The target is a bacterial SnoaL-like domain-containing protein: MHPIAESISGSRYASLAAADAGTPLAALEQFYAAFNARDLGLMARNWARTDDIALDNPLGGIRRGWAEIQPLYERLFSGPARVYVEFHDYTLHAGPELFYAVRRGRGHFRCGGHEIALAIRTSRVFRDAGDGWKQVHHHGSIEAPVLPRYRAAVLGAQSGPGAVNGGRNGEG

The starting design is a 68-residue, three-helix minibinder: SSNLSDEEVKAVARAIVEALKERIKNGKGYDEEDIESMQNLAKAIERILKAGDMKALRALFDLLEAMF

Here is the predicted structure of the unmutated complex.
Amino acid sequence: MHPIAESISGSRYASLAAADAGTPLAALEQFYAAFNARDLGLMARNWARTDDIALDNPLGGIRRGWAEIQPLYERLFSGPARVYVEFHDYTLHAGPELFYAVRRGRGHFRCGGHEIALAIRTSRVFRDAGDGWKQVHHHGSIEAPVLPRYRAAVLGAQSGPGAVNGGRNGEG
Amino acid sequence: SSNLSDEEVKAVARAIVEALKERIKNGKGYDEEDIESMQNLAKAIERILKAGDMKALRALFDLLEAMF
């Protein structure tokens, strides 16, 4: 299987959805259209609402369920950064009920006077929900093995009472 | 919003920079595009840290948590 050279940025979502909104490619384009437009409503329509949806990122941890995933997009979209993202150099894998795409994302981040070009590795998994393909899993990574240090600094506060000091100071 | 204090966010940012520099230093198996991307990210984080721009730093973390 050869990678597809054509990038995905969401620019084709409107035309693909008008032709057939129920295709895997339309769902993949929808994600990038929502992301690049900072459109939380459209992003919410891209993700399934089943118990098994998950997002895991290079800063550590796994967000499970829409209640944990939605704030990630809300903070980014309502925040001060301007971001443009693409999915490129990818392969698509489709079965009757699952579709997934594997490879690289490229992004440009701008906030204040700071500008960063990012290259990441990512996989997205969609399920056919009958009314369209819905995202059920996203995994993203960067080319840095920072997870142990990130888990100590970030997920220690999120891991629950036993990760820090038991959550309560029993002076006994 | 993030549960991390500014000091915790900065500590993680410094850890990311150190990991990127270590990966660049070893260099094996990475093409020039990967190396450039790692260098760009590390330099940008260092500039943000030096400027003390916590708004930009937290926004970058929001991007890395949401991913694309």
């Amino acid at each position: 299987m050869h990678p597809i050279a054509e990038s995905i940025s969401g620019s084709r979502y409107a035309s693909l959805a008008a032709a057939d909104a129920g295709t895997p490619l339309a769902a993949l384009e929808q994600f990038y259209a929502a992301f690049n437009a900072r459109d939380l409503g459209l992003m919410a329509r891209n993700w399934a609402r089943t118990d098994d949806i998950a997002l895991d990122n290079p800063l550590g941890g796994i967000r499970r369920g829409w209640a944990e995933i939605q704030p990630l997009y809300e903070r980014l979209f309502s925040g001060p950064a301007r971001v443009y993202v693409e999915f490129h150099d990818y392969t698509l894998h489709a079965g009757p009920e699952l579709f997934y795409a594997v490879r690289r994302g490229r992004g440009h981040f701008r906030c204040g006077g700071h500008e960063i070009a990012l290259a990441i590795r990512t996989s997205r998994v969609f399920r056919d929900a009958g009314d369209g393909w819905k995202q059920v899993h996203h995994h993203g990574s960067i080319e840095a093995p920072v997870l142990p240090r990130y888990r100590a600094a970030v997920l220690g506060a999120q891991s629950g009472p036993g990760a820090v000091n038991g959550g309560r100071n029993g002076e006994g | 919003s993030s549960n991390l204090s500014d000091e915790e966010v900065k500590a993680v940012a410094r850890a990311i920079v150190e990991a990127l520099k270590e990966r660049i230093k070893n260099g094996k198996g990475y093409d020039e595009e990967d190396i450039e991307s790692m260098q760009n990210l590390a330099k940008a984080i260092e500039r943000i840290l030096k400027a003390g721009d916590m708004k930009a730093l937290r926004a970058l973390f929001d991007l890395l948590e949401a991913m694309f």

The site spans the target's strands and neighbouring helices. Binder helix 1 lies along target Val146, Arg149 and Tyr150, while helix 2 crosses the strands bearing Arg104, Arg106 and Ile116. Helix 3 and the binder's tail reach a hydrophobic pocket lined by target Phe35, Leu76, Val83, Val85, Phe109 and Leu118.

All structures and effects on binding described here are inferred by computation, not observed in experiments. Each trial mutates the parent, meaning the best design so far, and is compared with it.

## Trial 1: Ala19 and Glu65

Following mutation of alanine 19 to glycine and glutamate 65 to isoleucine, predicted binding is greatly reduced. In helix 3, Ile65 gives up salt bridges to target Arg63 and Arg75 and a backbone hydrogen bond to Asn57, offering only nonpolar packing. Glycine may also loosen helix 1, so either mutation could be responsible. The parent stays.

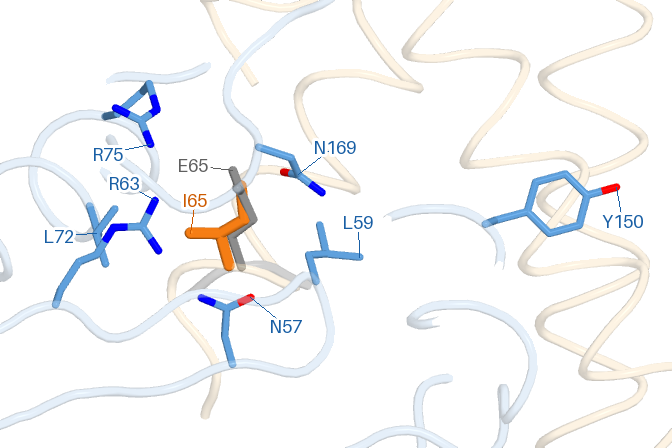
Glutamate 65 to isoleucine, with the old side chain gray, the new one orange, and target residues including Asn57, Arg63 and Arg75 blue. Dashes in these pictures mark polar contacts in a single prediction; the description keeps to bonds found in a majority of the models.

## Trial 2: Ala19 and Ala59

Predicted affinity after mutating alanine 19 to lysine and alanine 59 to leucine stands far below that of the parent. The complex cannot be modelled reliably, so the new contacts are unknown. Lysine may repel nearby target Arg149, and leucine may crowd the space Ala59 occupies against target Pro80 and Phe109. Neither is kept.

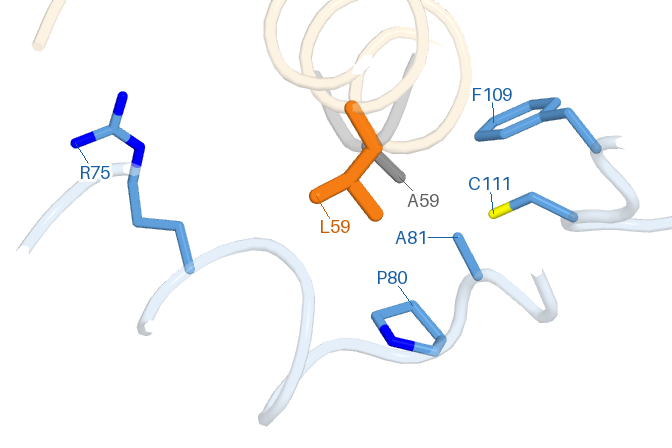
Alanine 59 to leucine, with target Pro80, Ala81, Phe109 and Cys111.

## Trial 3: Ala59 and Ala66

Mutating alanine 59 to valine and alanine 66 to valine makes modelled binding much weaker. Both helix 3 positions gain neighbours: Val59 adds target Ala81 and Cys111, and Val66 adds Phe35. However, binder Phe68 loses its backbone hydrogen bond to target Tyr32. The branched side chains may prevent the helix from seating closely, and both are discarded.

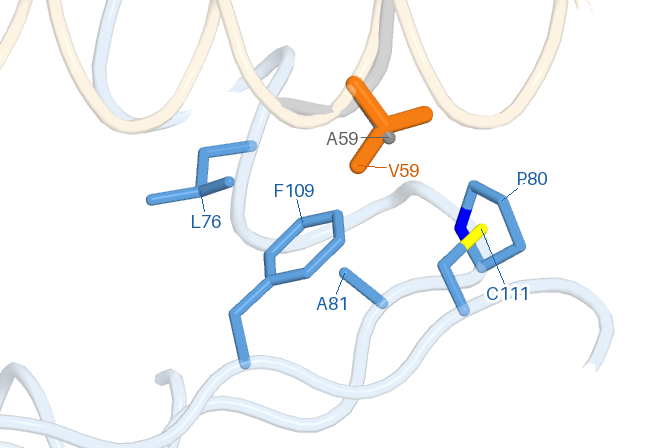
Alanine 59 to valine, with target Pro80, Ala81, Phe109 and Cys111.

## Trial 4: Leu63

Introduced into the binder, leucine 63 to tryptophan gives an improved predicted affinity. Leu63 points from helix 3 into the pocket, touching target Phe35, Leu76, Val83, Phe109 and Leu118. Tryptophan retains these partners and also reaches Val85, Gly107 and His108, suggesting that its broad ring fills space that leucine leaves empty. This design becomes the parent.

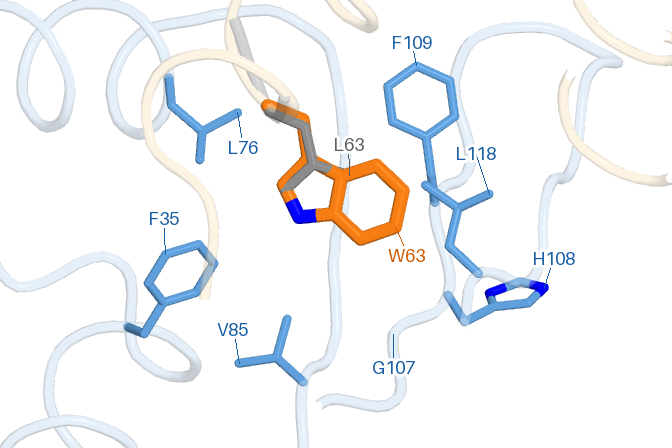
Leucine 63 to tryptophan, with target Phe35, Leu76, Val85, Gly107 and Phe109.

## Trial 5: Lys55 and Met67

Binding is evaluated for lysine 55 to glutamate and methionine 67 to glycine, which together are predicted to help. Residue 55 rests on target Pro80 before and after. Gly67 sheds most of methionine's packing, including that on target Asn57 and Ile120, while neighbouring Phe68 gains a backbone hydrogen bond to target His138. A more flexible tail may settle better, or glutamate may stabilize the start of helix 3. Both mutations are carried forward.

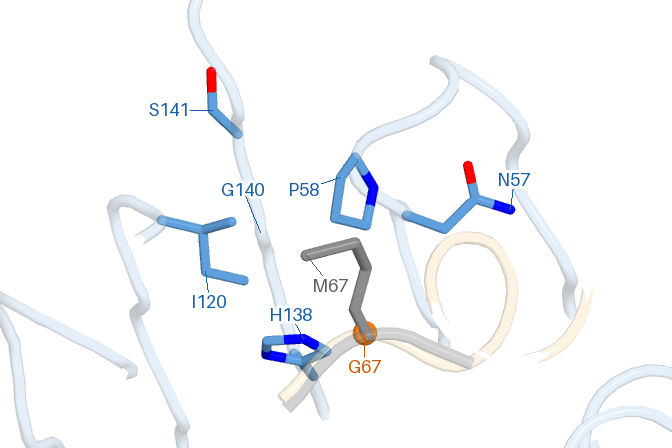
Methionine 67 to glycine, with target Asn57, Pro58, Ile120 and His138.

## Trial 6: Met38 and Phe68

Following mutation of methionine 38 to arginine and phenylalanine 68 to valine, the binder is expected to bind about as strongly as before. In helix 2, Arg38 trades packing on target Glu143 for hydrogen bonds to the backbone of Ala119 and Ile142. Val68 loses target Tyr32, Arg106 and Gly107 but keeps its backbone bonds to Arg124 and His138 and adds one to Thr122. Gains and losses may cancel, and the parent stays.

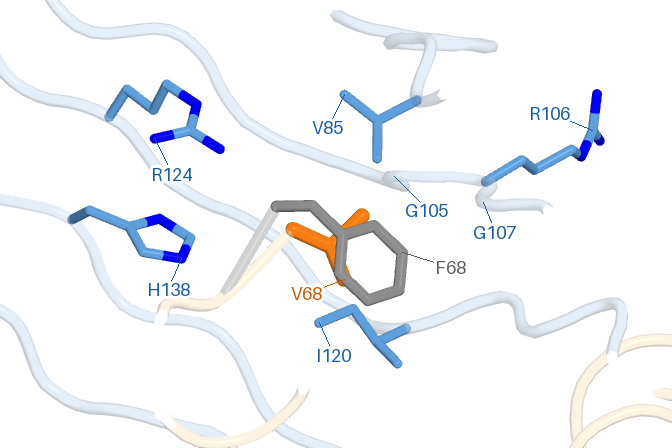
Phenylalanine 68 to valine, with target Val85, Ile120, Arg124 and His138.

## Trial 7: Glu33 and Ala66

Following mutation of glutamate 33 to aspartate and alanine 66 to valine, computed binding is reduced. The shorter acid in helix 2 keeps its salt bridge to target Arg106 but no longer reaches Arg104. Val66 touches target Phe35 and Leu72 in addition to Tyr73. Lost charge pairing or crowding could explain the result, and neither mutation is kept.

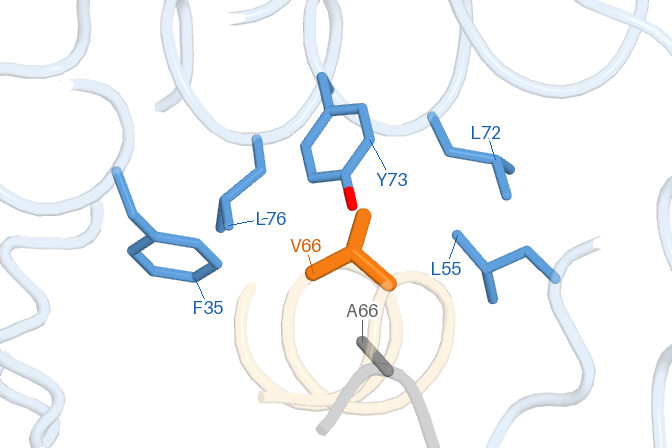
Alanine 66 to valine, with target Phe35, Leu72 and Tyr73.

## Trial 8: Ala19

Modelled affinity after mutating alanine 19 to glutamate stands below that of the parent. Ala19, in helix 1, has no persistent partner, whereas Glu19 forms a salt bridge with target Arg149. The contacts do not explain the decline, though stripping water from a charge can cost more than pairing repays. Alanine remains.

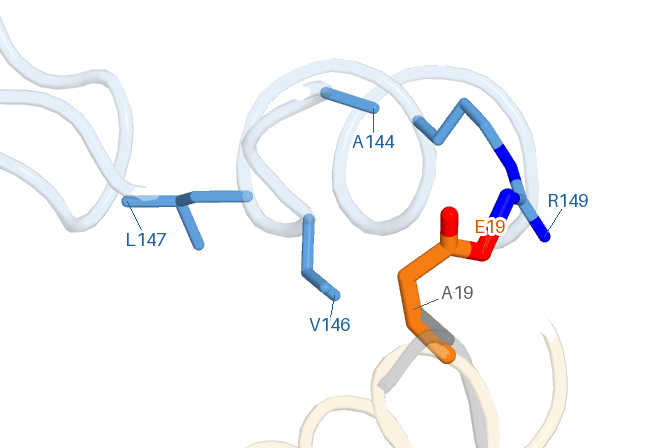
Alanine 19 to glutamate, with target Ala144, Val146 and Arg149.

## Trial 9: Leu60 and Phe68

Mutating leucine 60 to asparagine and phenylalanine 68 to leucine makes predicted binding much weaker. Asn60 places a polar amide against target Phe109 and loses Ile116. Leu68 loses the backbone bonds to target Tyr32 and His138, though it adds one to Arg103, and the binder shifts on the target. Both hydrophobic anchors may be weakened, and the parent is retained.

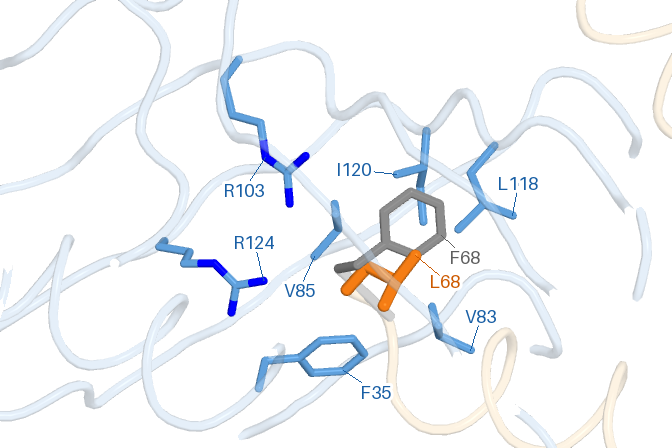
Phenylalanine 68 to leucine, with target Phe35, Val85, Arg103, Ile120 and Arg124.

## Trial 10: Trp63

Introduced into the binder, tryptophan 63 to leucine gives a compromised predicted affinity. Leucine no longer touches target Val85, Gly107 or Leu118, and the tail loses its bond to target His138. This reversal supports the inference that the larger ring fills the pocket better. Trp63 stays.

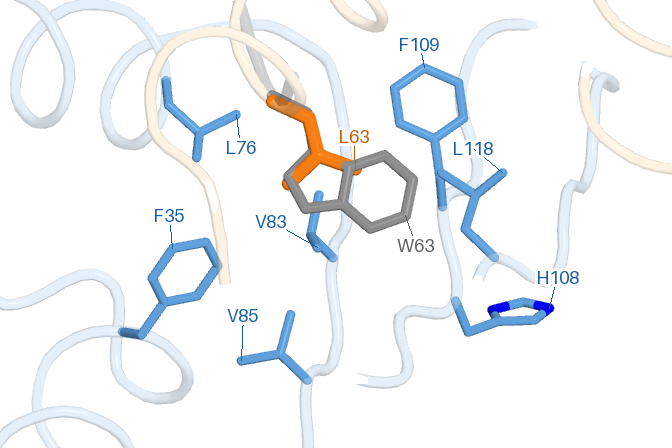
Tryptophan 63 to leucine, with target Phe35, Val83, Val85, Phe109 and Leu118.

## Trial 11: Ala56 and Phe68

Binding is evaluated for alanine 56 to asparagine and phenylalanine 68 to glutamate, which together are predicted to hurt it severely. Asn56 keeps alanine's contacts with target Cys111 and His114. Glu68 forms salt bridges with target Arg103 and Arg124 but forfeits its backbone hydrogen bonds and the packing on Val85 and Ile120. Charge pairing seems a poor substitute, although Asn56 may share the blame. Both are discarded.

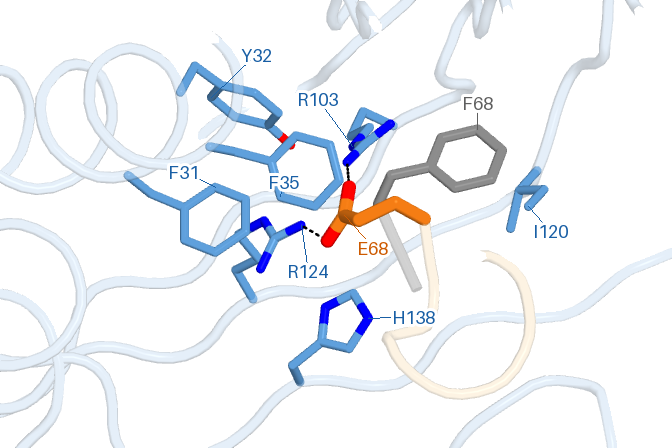
Phenylalanine 68 to glutamate, with target Phe31, Phe35, Arg103 and Arg124.

## Trial 12: Leu60 and Glu65

Following mutation of leucine 60 to isoleucine and glutamate 65 to serine, the binder is predicted to bind about as strongly as before. Ile60 preserves the packing on target Phe109 and Ile116. Ser65 loses the salt bridge to target Arg75 but, unlike the earlier isoleucine, keeps the backbone bond to Asn57. That salt bridge may therefore be dispensable. The parent is unchanged.

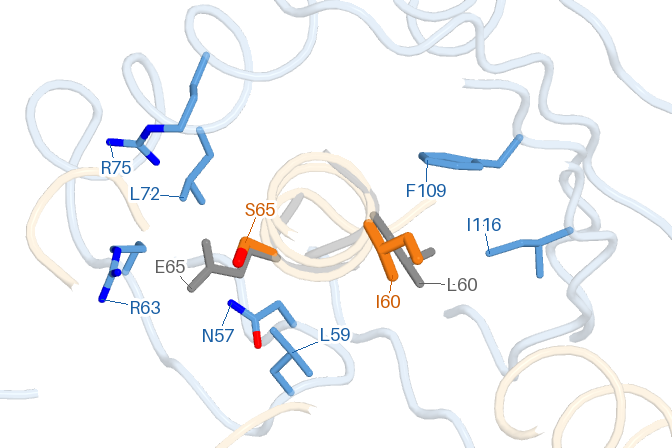
Glutamate 65 to serine and leucine 60 to isoleucine, with target Asn57, Arg75, Phe109 and Ile116.

## Trial 13: Ala66 and Phe68

Following mutation of alanine 66 to arginine and phenylalanine 68 to leucine, modelled binding is greatly reduced. Where alanine simply touches target Tyr73, Arg66 also bonds to the backbone of Leu72 and brings a positive charge close to Arg75. Leu68 retains only target Ile120 and Arg124. Repulsion and a looser tail are both plausible causes, and neither mutation is kept.

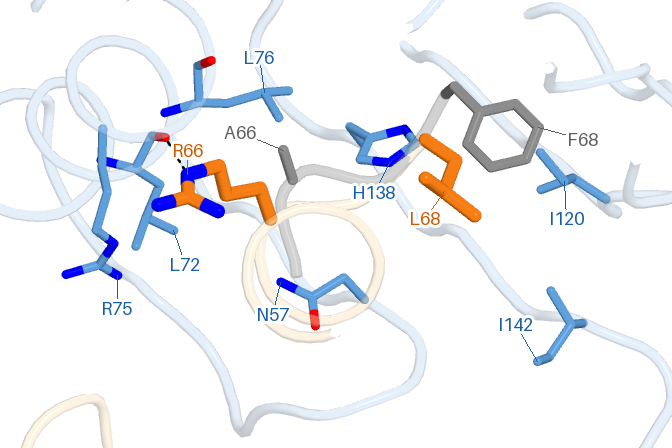
Phenylalanine 68 to leucine and alanine 66 to arginine, with target Leu72, Arg75, Ile120 and His138.

## Trial 14: Glu18 and Glu65

Computed affinity after mutating glutamate 18 to tyrosine and glutamate 65 to aspartate stands below that of the parent. Residue 18 makes no lasting contact in either form. Asp65 keeps target Asn57 and Arg75 and adds Leu59, Arg63 and Leu72. These contacts leave the loss unexplained, though both new residues favor helices less than glutamate does. The parent stays.

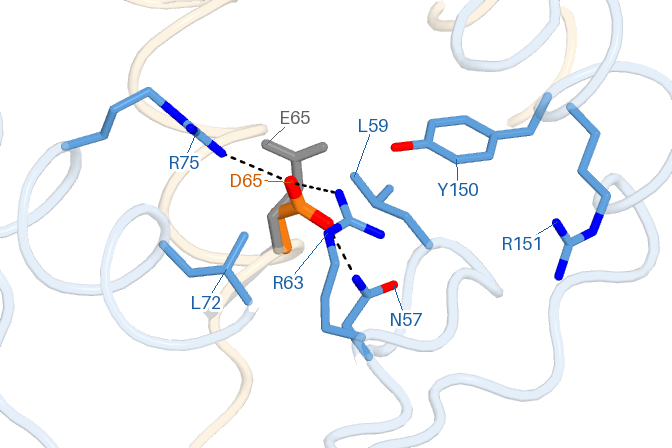
Glutamate 65 to aspartate, with target Asn57, Leu59, Arg63, Leu72 and Arg75.

## Trial 15: Ala59

Mutating alanine 59 to valine makes predicted binding weaker. Valine adds target Ala81 and Cys111 to alanine's partners, Pro80 and Phe109, but farther along the binder, the backbone bonds to target Asn57 and His138 disappear. Extra bulk here probably nudges helix 3 and the tail out of place. Alanine is retained.

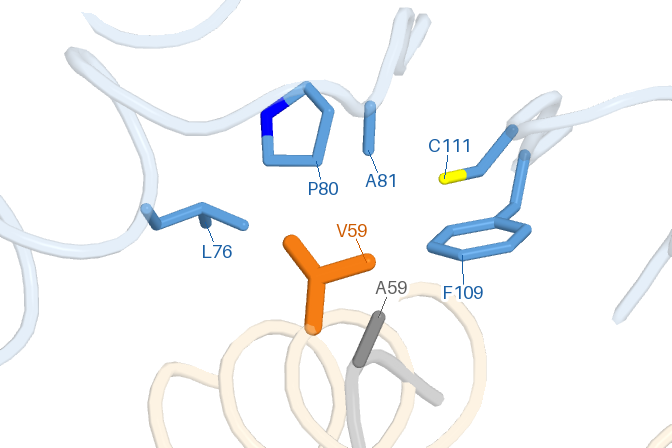
Alanine 59 to valine, with target Leu76, Pro80, Ala81, Phe109 and Cys111.

## Trial 16: Val12 and Leu60

Introduced together, valine 12 to methionine and leucine 60 to tryptophan give a severely compromised predicted affinity. In helix 1, residue 12 moves from target Arg151 to Tyr150. Trp60 adds target Leu118 to Phe109 and Ile116, but the binder is displaced and its Asp31 loses salt bridges to target Arg103 and Arg104. One or both side chains may be too large, and both are discarded.

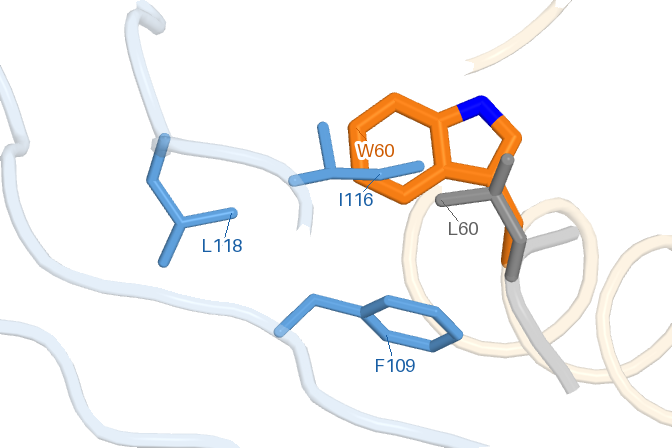
Leucine 60 to tryptophan, with target Phe109, Ile116 and Leu118.

## Trial 17: Tyr30 and Leu60

Binding is evaluated for tyrosine 30 to leucine and leucine 60 to isoleucine, which together are predicted to help. Their target partners are unchanged: Glu143 for loop residue 30, and Phe109 and Ile116 for residue 60. Elsewhere, binder Gly29 gains a backbone bond to target Arg121, and helix 1 gains contacts with target Val146 and Gln158. Because Ile60 brings no net gain alongside Ser65, a better-seated loop is a plausible cause, although neither mutation is tested alone. Both enter the parent.

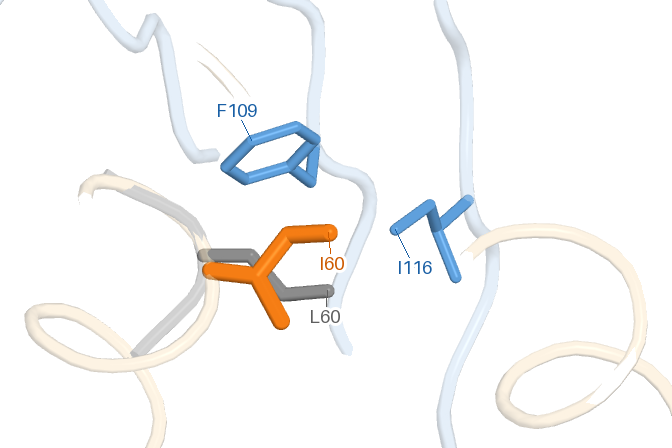
Leucine 60 to isoleucine, with target Phe109 and Ile116.

## Trial 18: Leu64 and Phe68

Following mutation of leucine 64 to valine and phenylalanine 68 to leucine, the binder is expected to bind much more weakly. In helix 3, Val64 keeps target Leu59 and adds Pro58. Leu68 loses target Phe35 and Gly105, along with the backbone bonds to Tyr32 and His138. Those bonds vanish in every Leu68 variant, which casts suspicion on leucine without isolating its effect. The parent stays.

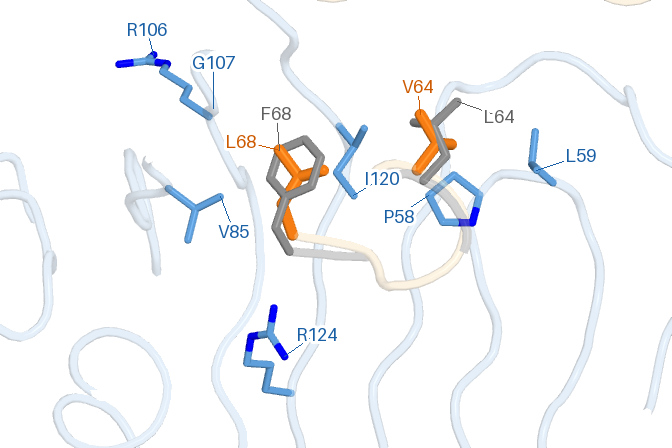
Phenylalanine 68 to leucine and leucine 64 to valine, with target Pro58, Leu59, Val85, Ile120 and Arg124.

## Trial 19: Ala11 and Leu30

Following mutation of alanine 11 to methionine and leucine 30 to proline, predicted binding is reduced. In helix 1, Ala11 only grazes target Ala153, whereas Met11 rests on Val154. Pro30 still touches target Glu143, but the bond from binder Gly29 to target Arg121 is lost, as is the packing of binder Glu8 on target Gln158. Proline may constrain the loop, or methionine may displace the helix. Neither is kept.

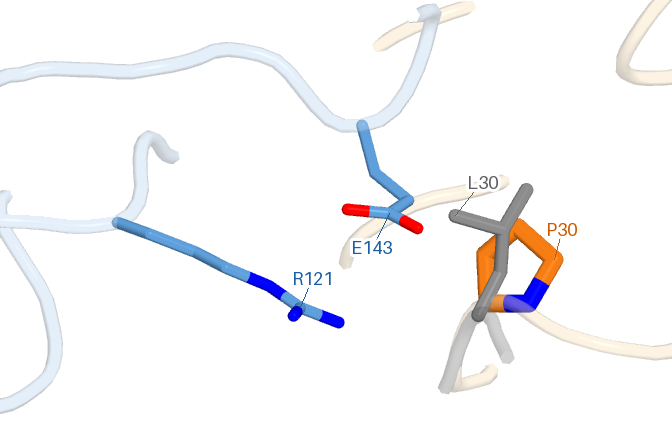
Leucine 30 to proline, with target Arg121 and Glu143.

## The final design and what the target wants

The best design comes from trial 17 and is predicted to bind far better than the start, with a confidently modelled interface. It carries tyrosine 30 to leucine, lysine 55 to glutamate, leucine 60 to isoleucine, leucine 63 to tryptophan and methionine 67 to glycine.

Its sequence is: SSNLSDEEVKAVARAIVEALKERIKNGKGLDEEDIESMQNLAKAIERILKAGDMEALRAIFDWLEAGF

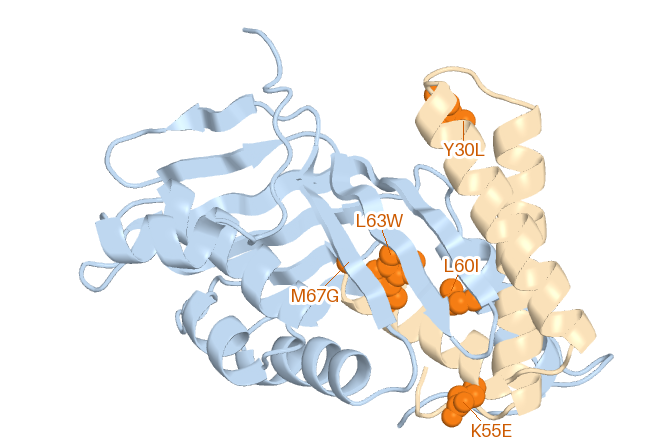
The final complex, with the target pale blue, the binder pale orange, and side chains that differ from the start as orange spheres.

The predictions favor an interface anchored by helix 3 and the tail. The clearest preference is for tryptophan at binder position 63, set among target Leu76, Val83, Phe109 and Leu118. Around it, they favor alanine at 59 and, on evidence from paired mutations, alanine at 66 and leucine or isoleucine at 60. Phenylalanine suits position 68, where it combines hydrophobic packing with backbone bonds to target Tyr32, Arg124 and His138, although valine is tolerated alongside Arg38. Gly67 with Glu55, and Leu30 with Ile60, are favored as pairs.

Outside the pocket, the favored design sets acidic residues at binder positions 31, 33 and 34 against target Arg103, Arg104, Arg106 and Arg121. Position 65 appears to accept glutamate or serine, each with its backbone bonded to target Asn57.

The predictions disfavor added bulk at 59 and glutamate at 19. Less certainly, because these are tried only in pairs, they disfavor larger residues at 66, asparagine or tryptophan at 60, leucine or glutamate at 68, isoleucine or aspartate at 65, and proline at 30. An added contact is no guarantee of better predicted binding, especially when it comes at the expense of the tail's backbone hydrogen bonds.